Designing a minibinder against a DUF1643 domain-containing protein

The target is a DUF1643 domain-containing protein from unclassified Nocardioides, possibly a single domain of it.

Target sequence: MPLDSELSLFNAPAARSGGGVYPPSVDVARAARLSEDGRYRYVLGRRWGDGLPATFVMLNPSTADAELDDPTIRRCVGFARTIGADGIHVLNLYAFRATKPEDLWKADDPVGPENDEYLARHAAAAARQCRPIIAAWGANARPARVAQVLALPGMRTALHAFGVTKHGQPRHPLYLPASARPQPWEGRP

Starting binder sequence: MKVKLTEDQGFEAIDNAWSVLEEQAPEDDRDEYFYMIAEALMYGEEVTNPKVIKVLERLVKKFQ

Every structure here is a prediction, and every statement about binding is inferred from those predictions, with nothing measured.

In the first helix of the starting binder, Phe11 lies against the target's Pro71, Arg75 and Leu174. What does the replacement Phe11→Leu do?

Result: It comes out behind in the prediction, and the starting design remains the current lead. No reliable bound arrangement emerges, so there are no new contacts to read. Leucine is also hydrophobic, but it may lack the broad, flat face this patch suits.

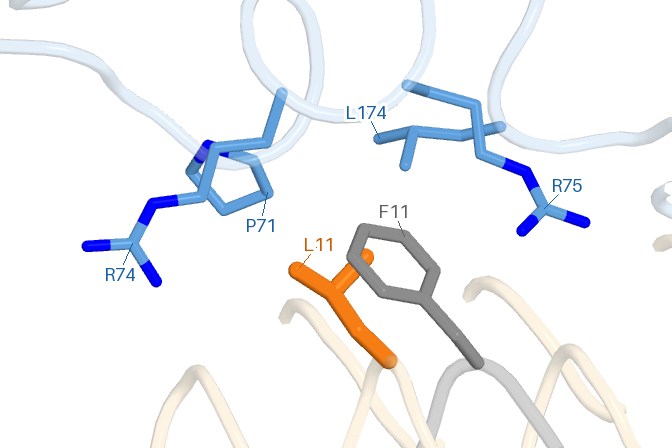
Phe11→Leu near the target's Pro71, Arg74, Arg75 and Leu174, with the old side chain in gray, the new one in orange and target residues in blue. Only one of the repeated predictions is pictured each time, with dashes for its possible hydrogen bonds; the discussion ignores those that don't recur across predictions.

On the binder's second helix, Tyr35 rests against the target's Tyr175. How does Tyr35→Ala fare?

Result: The replacement is expected to enhance affinity, and it joins the current lead. Alanine still touches Tyr175, and the binder's Tyr43 gains a hydrogen bond to the target's Thr72. Removing the ring may let the helix settle more comfortably.

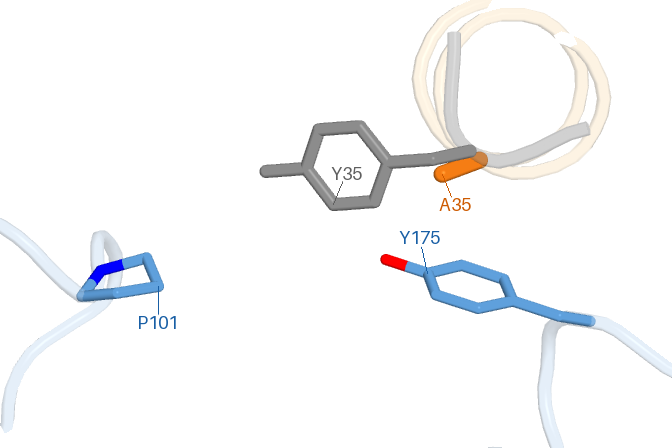
Tyr35→Ala with the target's Pro101 and Tyr175.

Further along that helix, Met42 contacts the target's Pro71. What follows from Met42→Phe?

Result: This round comes out behind in the prediction, so methionine stays. Phenylalanine reaches both Pro71 and Leu174, and the binder's Glu7 now meets Pro71. However, the binder's Asp31 loses contact with the target's Thr165, and its Tyr43 with Pro71. A rigid ring may displace neighbors that flexible methionine accommodates.

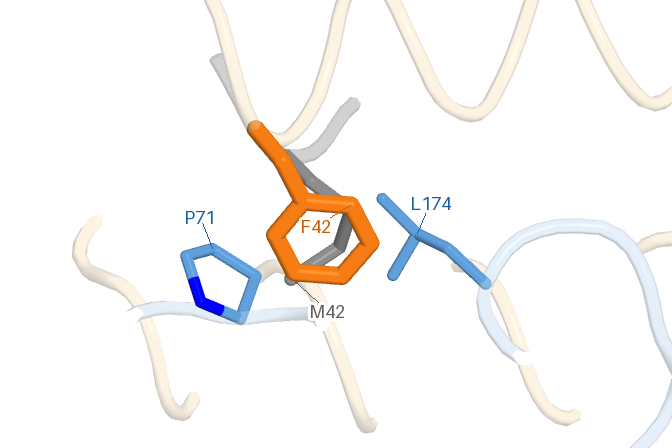
Met42→Phe with the target's Pro71 and Leu174.

The binder's Ala35 sits against the target's Tyr175. What about Ala35→Glu?

Result: Predicted affinity is essentially unchanged, and the current lead keeps alanine. Glutamate also lies against Tyr175. The position apparently has room for a longer, flexible side chain, though the charge brings no evident benefit.

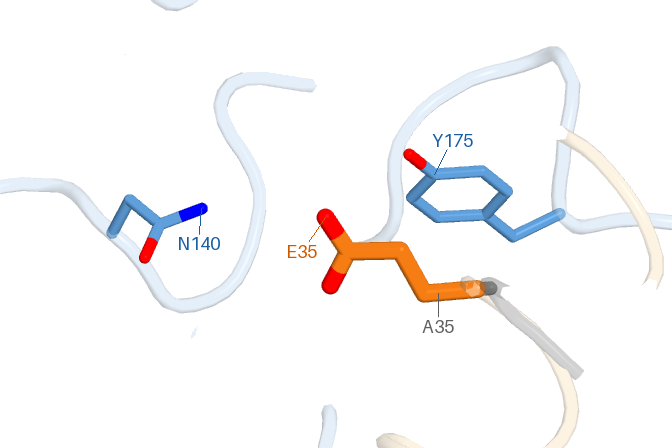
Ala35→Glu with the target's Asn140 and Tyr175.

Back on the first helix, the binder's Glu7 leans on the target's Arg74 and forms a salt bridge with it. What happens with Glu7→Asp?

Result: Aspartate comes out ahead in the prediction and is carried forward. The salt bridge survives without the accompanying packing, and the binder's Ala38 gains contact with the target's Leu174. An acid shorter by one carbon may hold the charge pair with less flexibility, or allow a better seating of the binder.

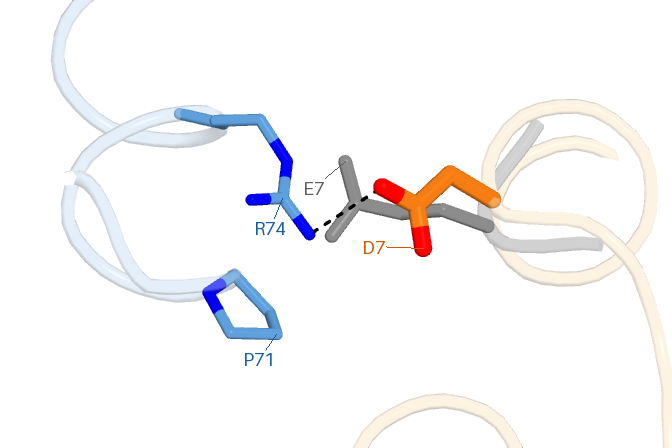
Glu7→Asp with the target's Pro71 and Arg74.

Glu39, on the binder's second helix, makes a hydrogen bond to the target's Tyr175. Where does Glu39→Met lead?

Result: It is expected to reduce affinity sharply and is dropped. Methionine only grazes Tyr175. It has a similar length to glutamate but is a poor hydrogen-bond partner, so the missing polar link is the likely cause.

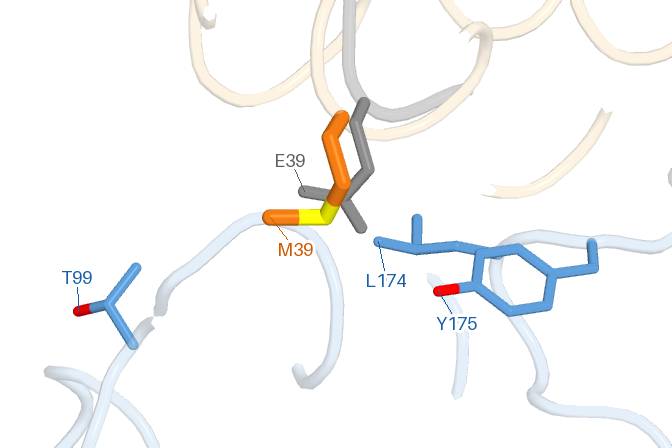
Glu39→Met with the target's Thr99, Leu174 and Tyr175.

On the same helix, Phe34 presses against the target's Tyr175 and Leu176. How does Phe34→Met compare?

Result: Affinity is expected to rise, and Met34 enters the current lead. Methionine keeps only the Tyr175 contact, but the binder's Trp18 gains a hydrogen bond to that residue's backbone. The binder's Phe11 trades the target's Leu174 for Arg74, and its Asp15 stops packing against the target's Ala178. The slimmer side chain plausibly gives Trp18 room to approach the loop.

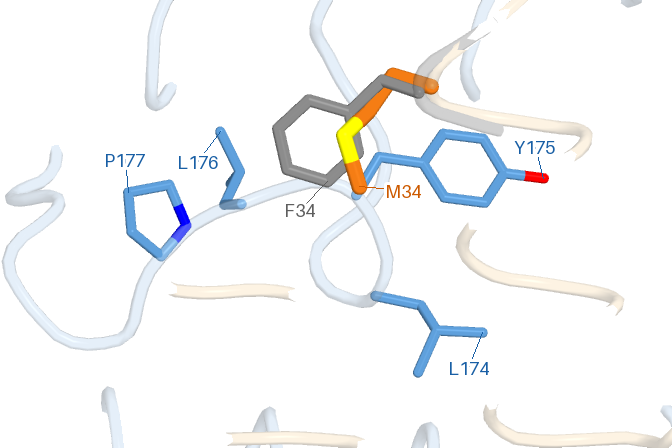
Phe34→Met with the target's Leu174, Tyr175, Leu176 and Pro177.

Asp15, in the binder's first helix, forms a salt bridge with the target's Arg75, touches Pro177 and hydrogen-bonds to the backbone of Ala178. What is the effect of Asp15→Ala?

Result: The design falls far behind in the prediction, and aspartate is retained. No trustworthy placement of the binder is found. A methyl group can supply neither polar interaction, which suggests that the carboxylate helps anchor this helix.

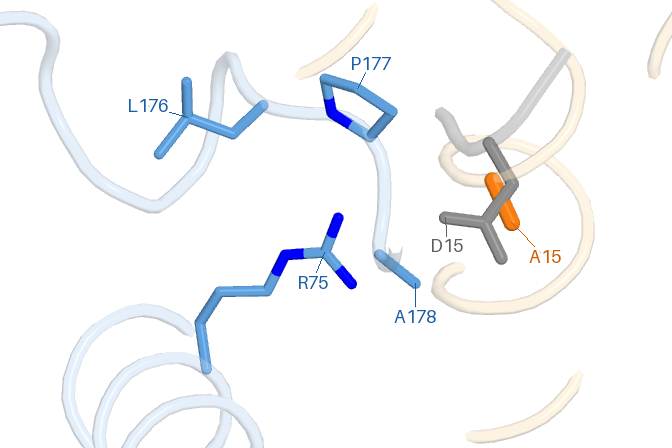
Asp15→Ala with the target's Arg75, Leu176, Pro177 and Ala178.

In the current lead, Met42 lies against the target's Pro71 and Leu174. What does Met42→Lys bring?

Result: Lysine is expected to reduce affinity and is not kept. It preserves both contacts but puts a positive charge near the target's Arg74, where repulsion probably counts against it. The binder's Tyr43 also loses a hydrogen bond to the target's Asp70, while its Asp15 regains packing with Ala178.

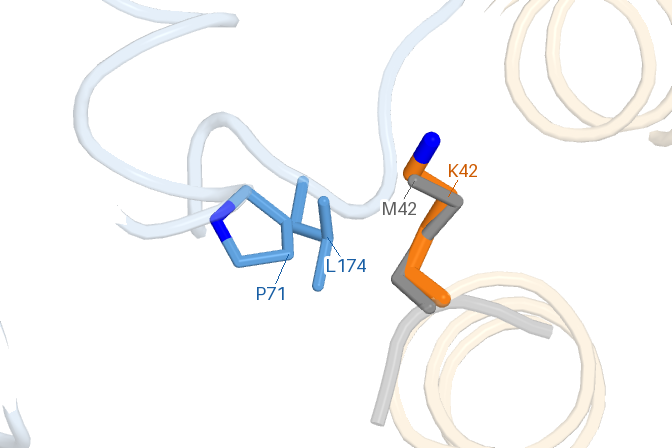
Met42→Lys with the target's Pro71 and Leu174.

The binder's Phe11 now meets the target's Pro71, Arg74 and Arg75. How does Phe11→Trp do?

Result: The two come out about level in the prediction, so phenylalanine stays. Tryptophan holds on to Arg75 and reaches Leu174, giving up Pro71 and Arg74. Either aromatic face seems able to serve here, perhaps because flat rings sit well against arginine.

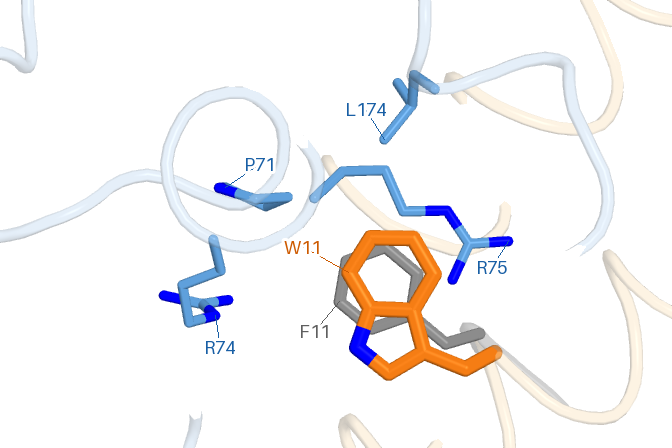
Phe11→Trp with the target's Pro71, Arg74, Arg75 and Leu174.

Ala35 of the binder still touches the target's Tyr175. With Asp7 and Met34 now in place, what comes of Ala35→Tyr?

Result: A large drop in affinity is expected, and alanine remains. Tyrosine contacts Tyr175, but the hydrogen bonds from the binder's Glu39 to Tyr175 and from its Tyr43 to the target's Asp70 disappear. Since glutamate is tolerated here, the trouble is probably the ring's rigid bulk disturbing the fit of the helix.

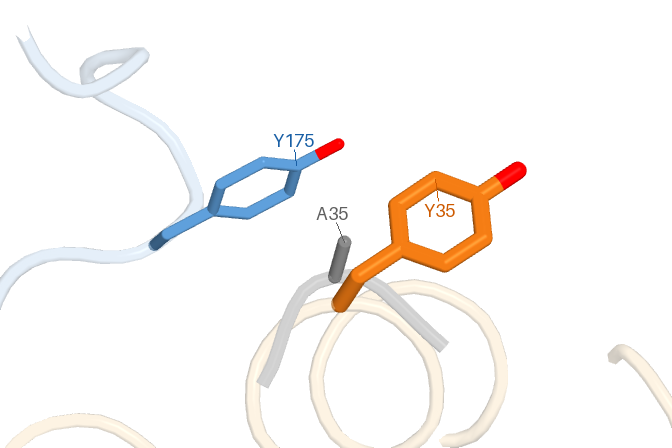
Ala35→Tyr with the target's Tyr175.

Asp8, early in the binder's first helix, only brushes the target's Arg74. What should we expect from Asp8→Pro?

Result: The prediction shows no real difference, and the current lead stands. Proline makes no consistent contact with the target, and the binder's Phe11 slips away from Pro71 and Arg74. Position 8 seems peripheral, and proline is often tolerated near the start of a helix.

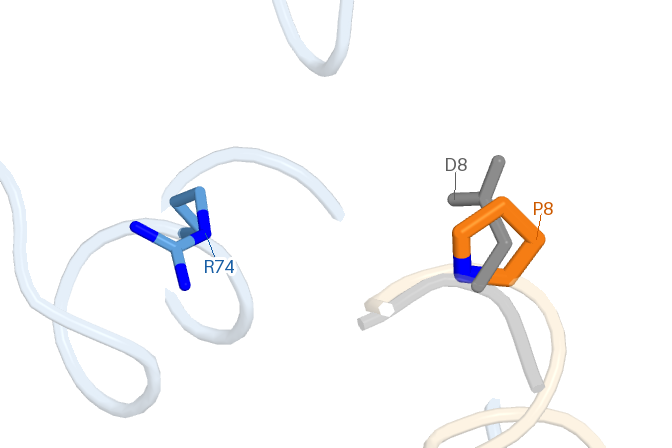
Asp8→Pro with the target's Arg74.

On the binder's second helix, Asp31 touches the target's Thr165, hydrogen-bonds to the backbone of Lys166 and forms a salt bridge with Arg171. What does Asp31→Gln change?

Result: Glutamine comes out far behind in the prediction and is set aside. The Thr165 contact and the backbone hydrogen bond persist, but the salt bridge goes, as does contact between the binder's Phe11 and the target's Pro71. The lost negative charge is the likeliest explanation, although the added length could contribute.

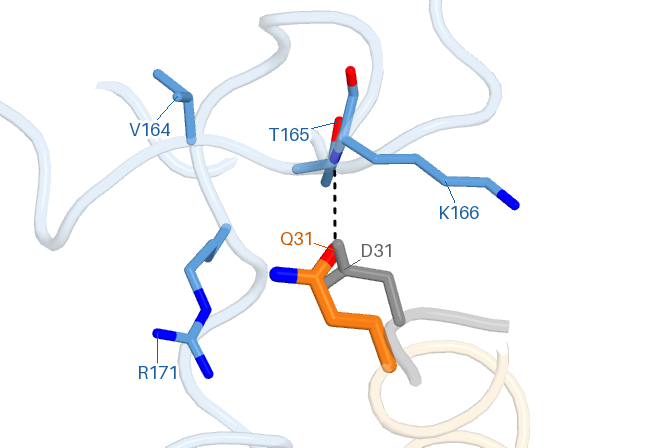
Asp31→Gln with the target's Val164, Thr165, Lys166 and Arg171.

The binder's Phe11 spans the target's Pro71, Arg74 and Arg75. What about Phe11→Met?

Result: Reduced affinity is expected, so the current lead keeps phenylalanine. Methionine touches only Arg75. With leucine also behind and tryptophan level in the predictions, this position appears to prefer an aromatic ring.

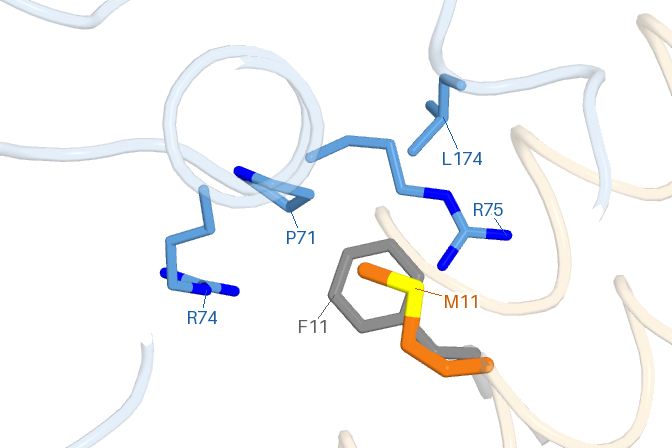
Phe11→Met with the target's Pro71, Arg74, Arg75 and Leu174.

Ile14, on the binder's first helix, makes only glancing contact with the target's Arg75, Leu174, Leu176 and Pro177. How does Ile14→Leu turn out?

Result: Leucine finishes behind in the prediction, and isoleucine stays. The new side chain packs against Leu174, but the binder's Met42 loses that same partner. The binder's Tyr43 loses its hydrogen bond to the target's Asp70, and its Asp15 shifts its packing from Pro177 to Ala178. Moving the branch point may win a local contact at the expense of the surrounding fit.

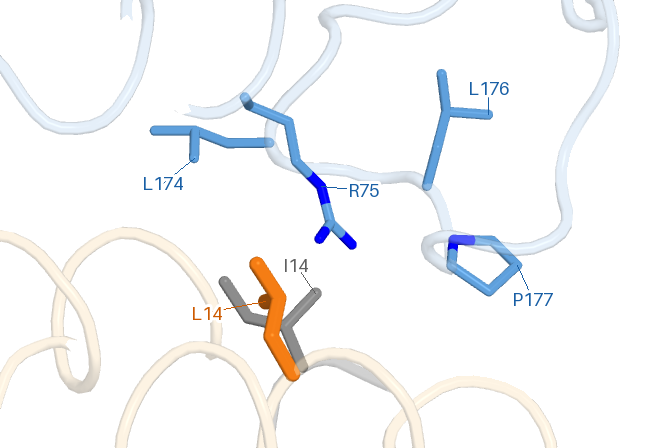
Ile14→Leu with the target's Arg75, Leu174, Leu176 and Pro177.

The best design overall carries Glu7→Asp/Phe34→Met/Tyr35→Ala. It comes out far ahead of the starting binder in the prediction, and its interface is modelled with confidence.

Final binder sequence: MKVKLTDDQGFEAIDNAWSVLEEQAPEDDRDEYMAMIAEALMYGEEVTNPKVIKVLERLVKKFQ

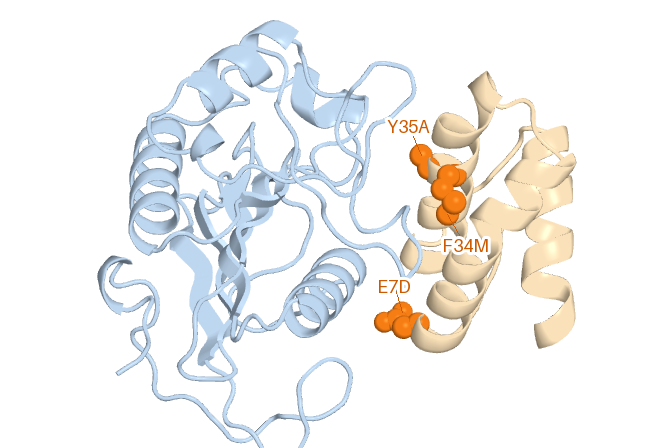
The whole final complex, with the target in pale blue, the binder in pale orange and side chains that differ from the start as orange spheres.

What, then, does this target want from a binder? The predictions favor acidic side chains facing its arginines: the binder's Asp7 opposite Arg74, Asp15 opposite Arg75 and Asp31 opposite Arg171. The latter two also hydrogen-bond to the target's backbone, and the neutral replacements tried there bring large predicted losses.

Around the target's Tyr175, the predictions favor Glu39 as a hydrogen-bond partner, flexible methionine at binder position 34, and alanine or glutamate at 35. Near the target's Pro71, Arg75 and Leu174, they favor an aromatic ring at binder position 11, isoleucine at 14 and methionine at 42. The binder's Trp18 and Tyr43 hydrogen-bond to the target's Tyr175 backbone and to Asp70 and Thr72, respectively, and its Asp28 adds a backbone hydrogen bond with Lys166, though none of these positions is varied.

The predictions argue against the bulky rings tried at binder positions 34, 35 and 42, a positive charge near the target's Arg74, and any replacement that gains a local contact while disrupting its neighbors' hydrogen bonds.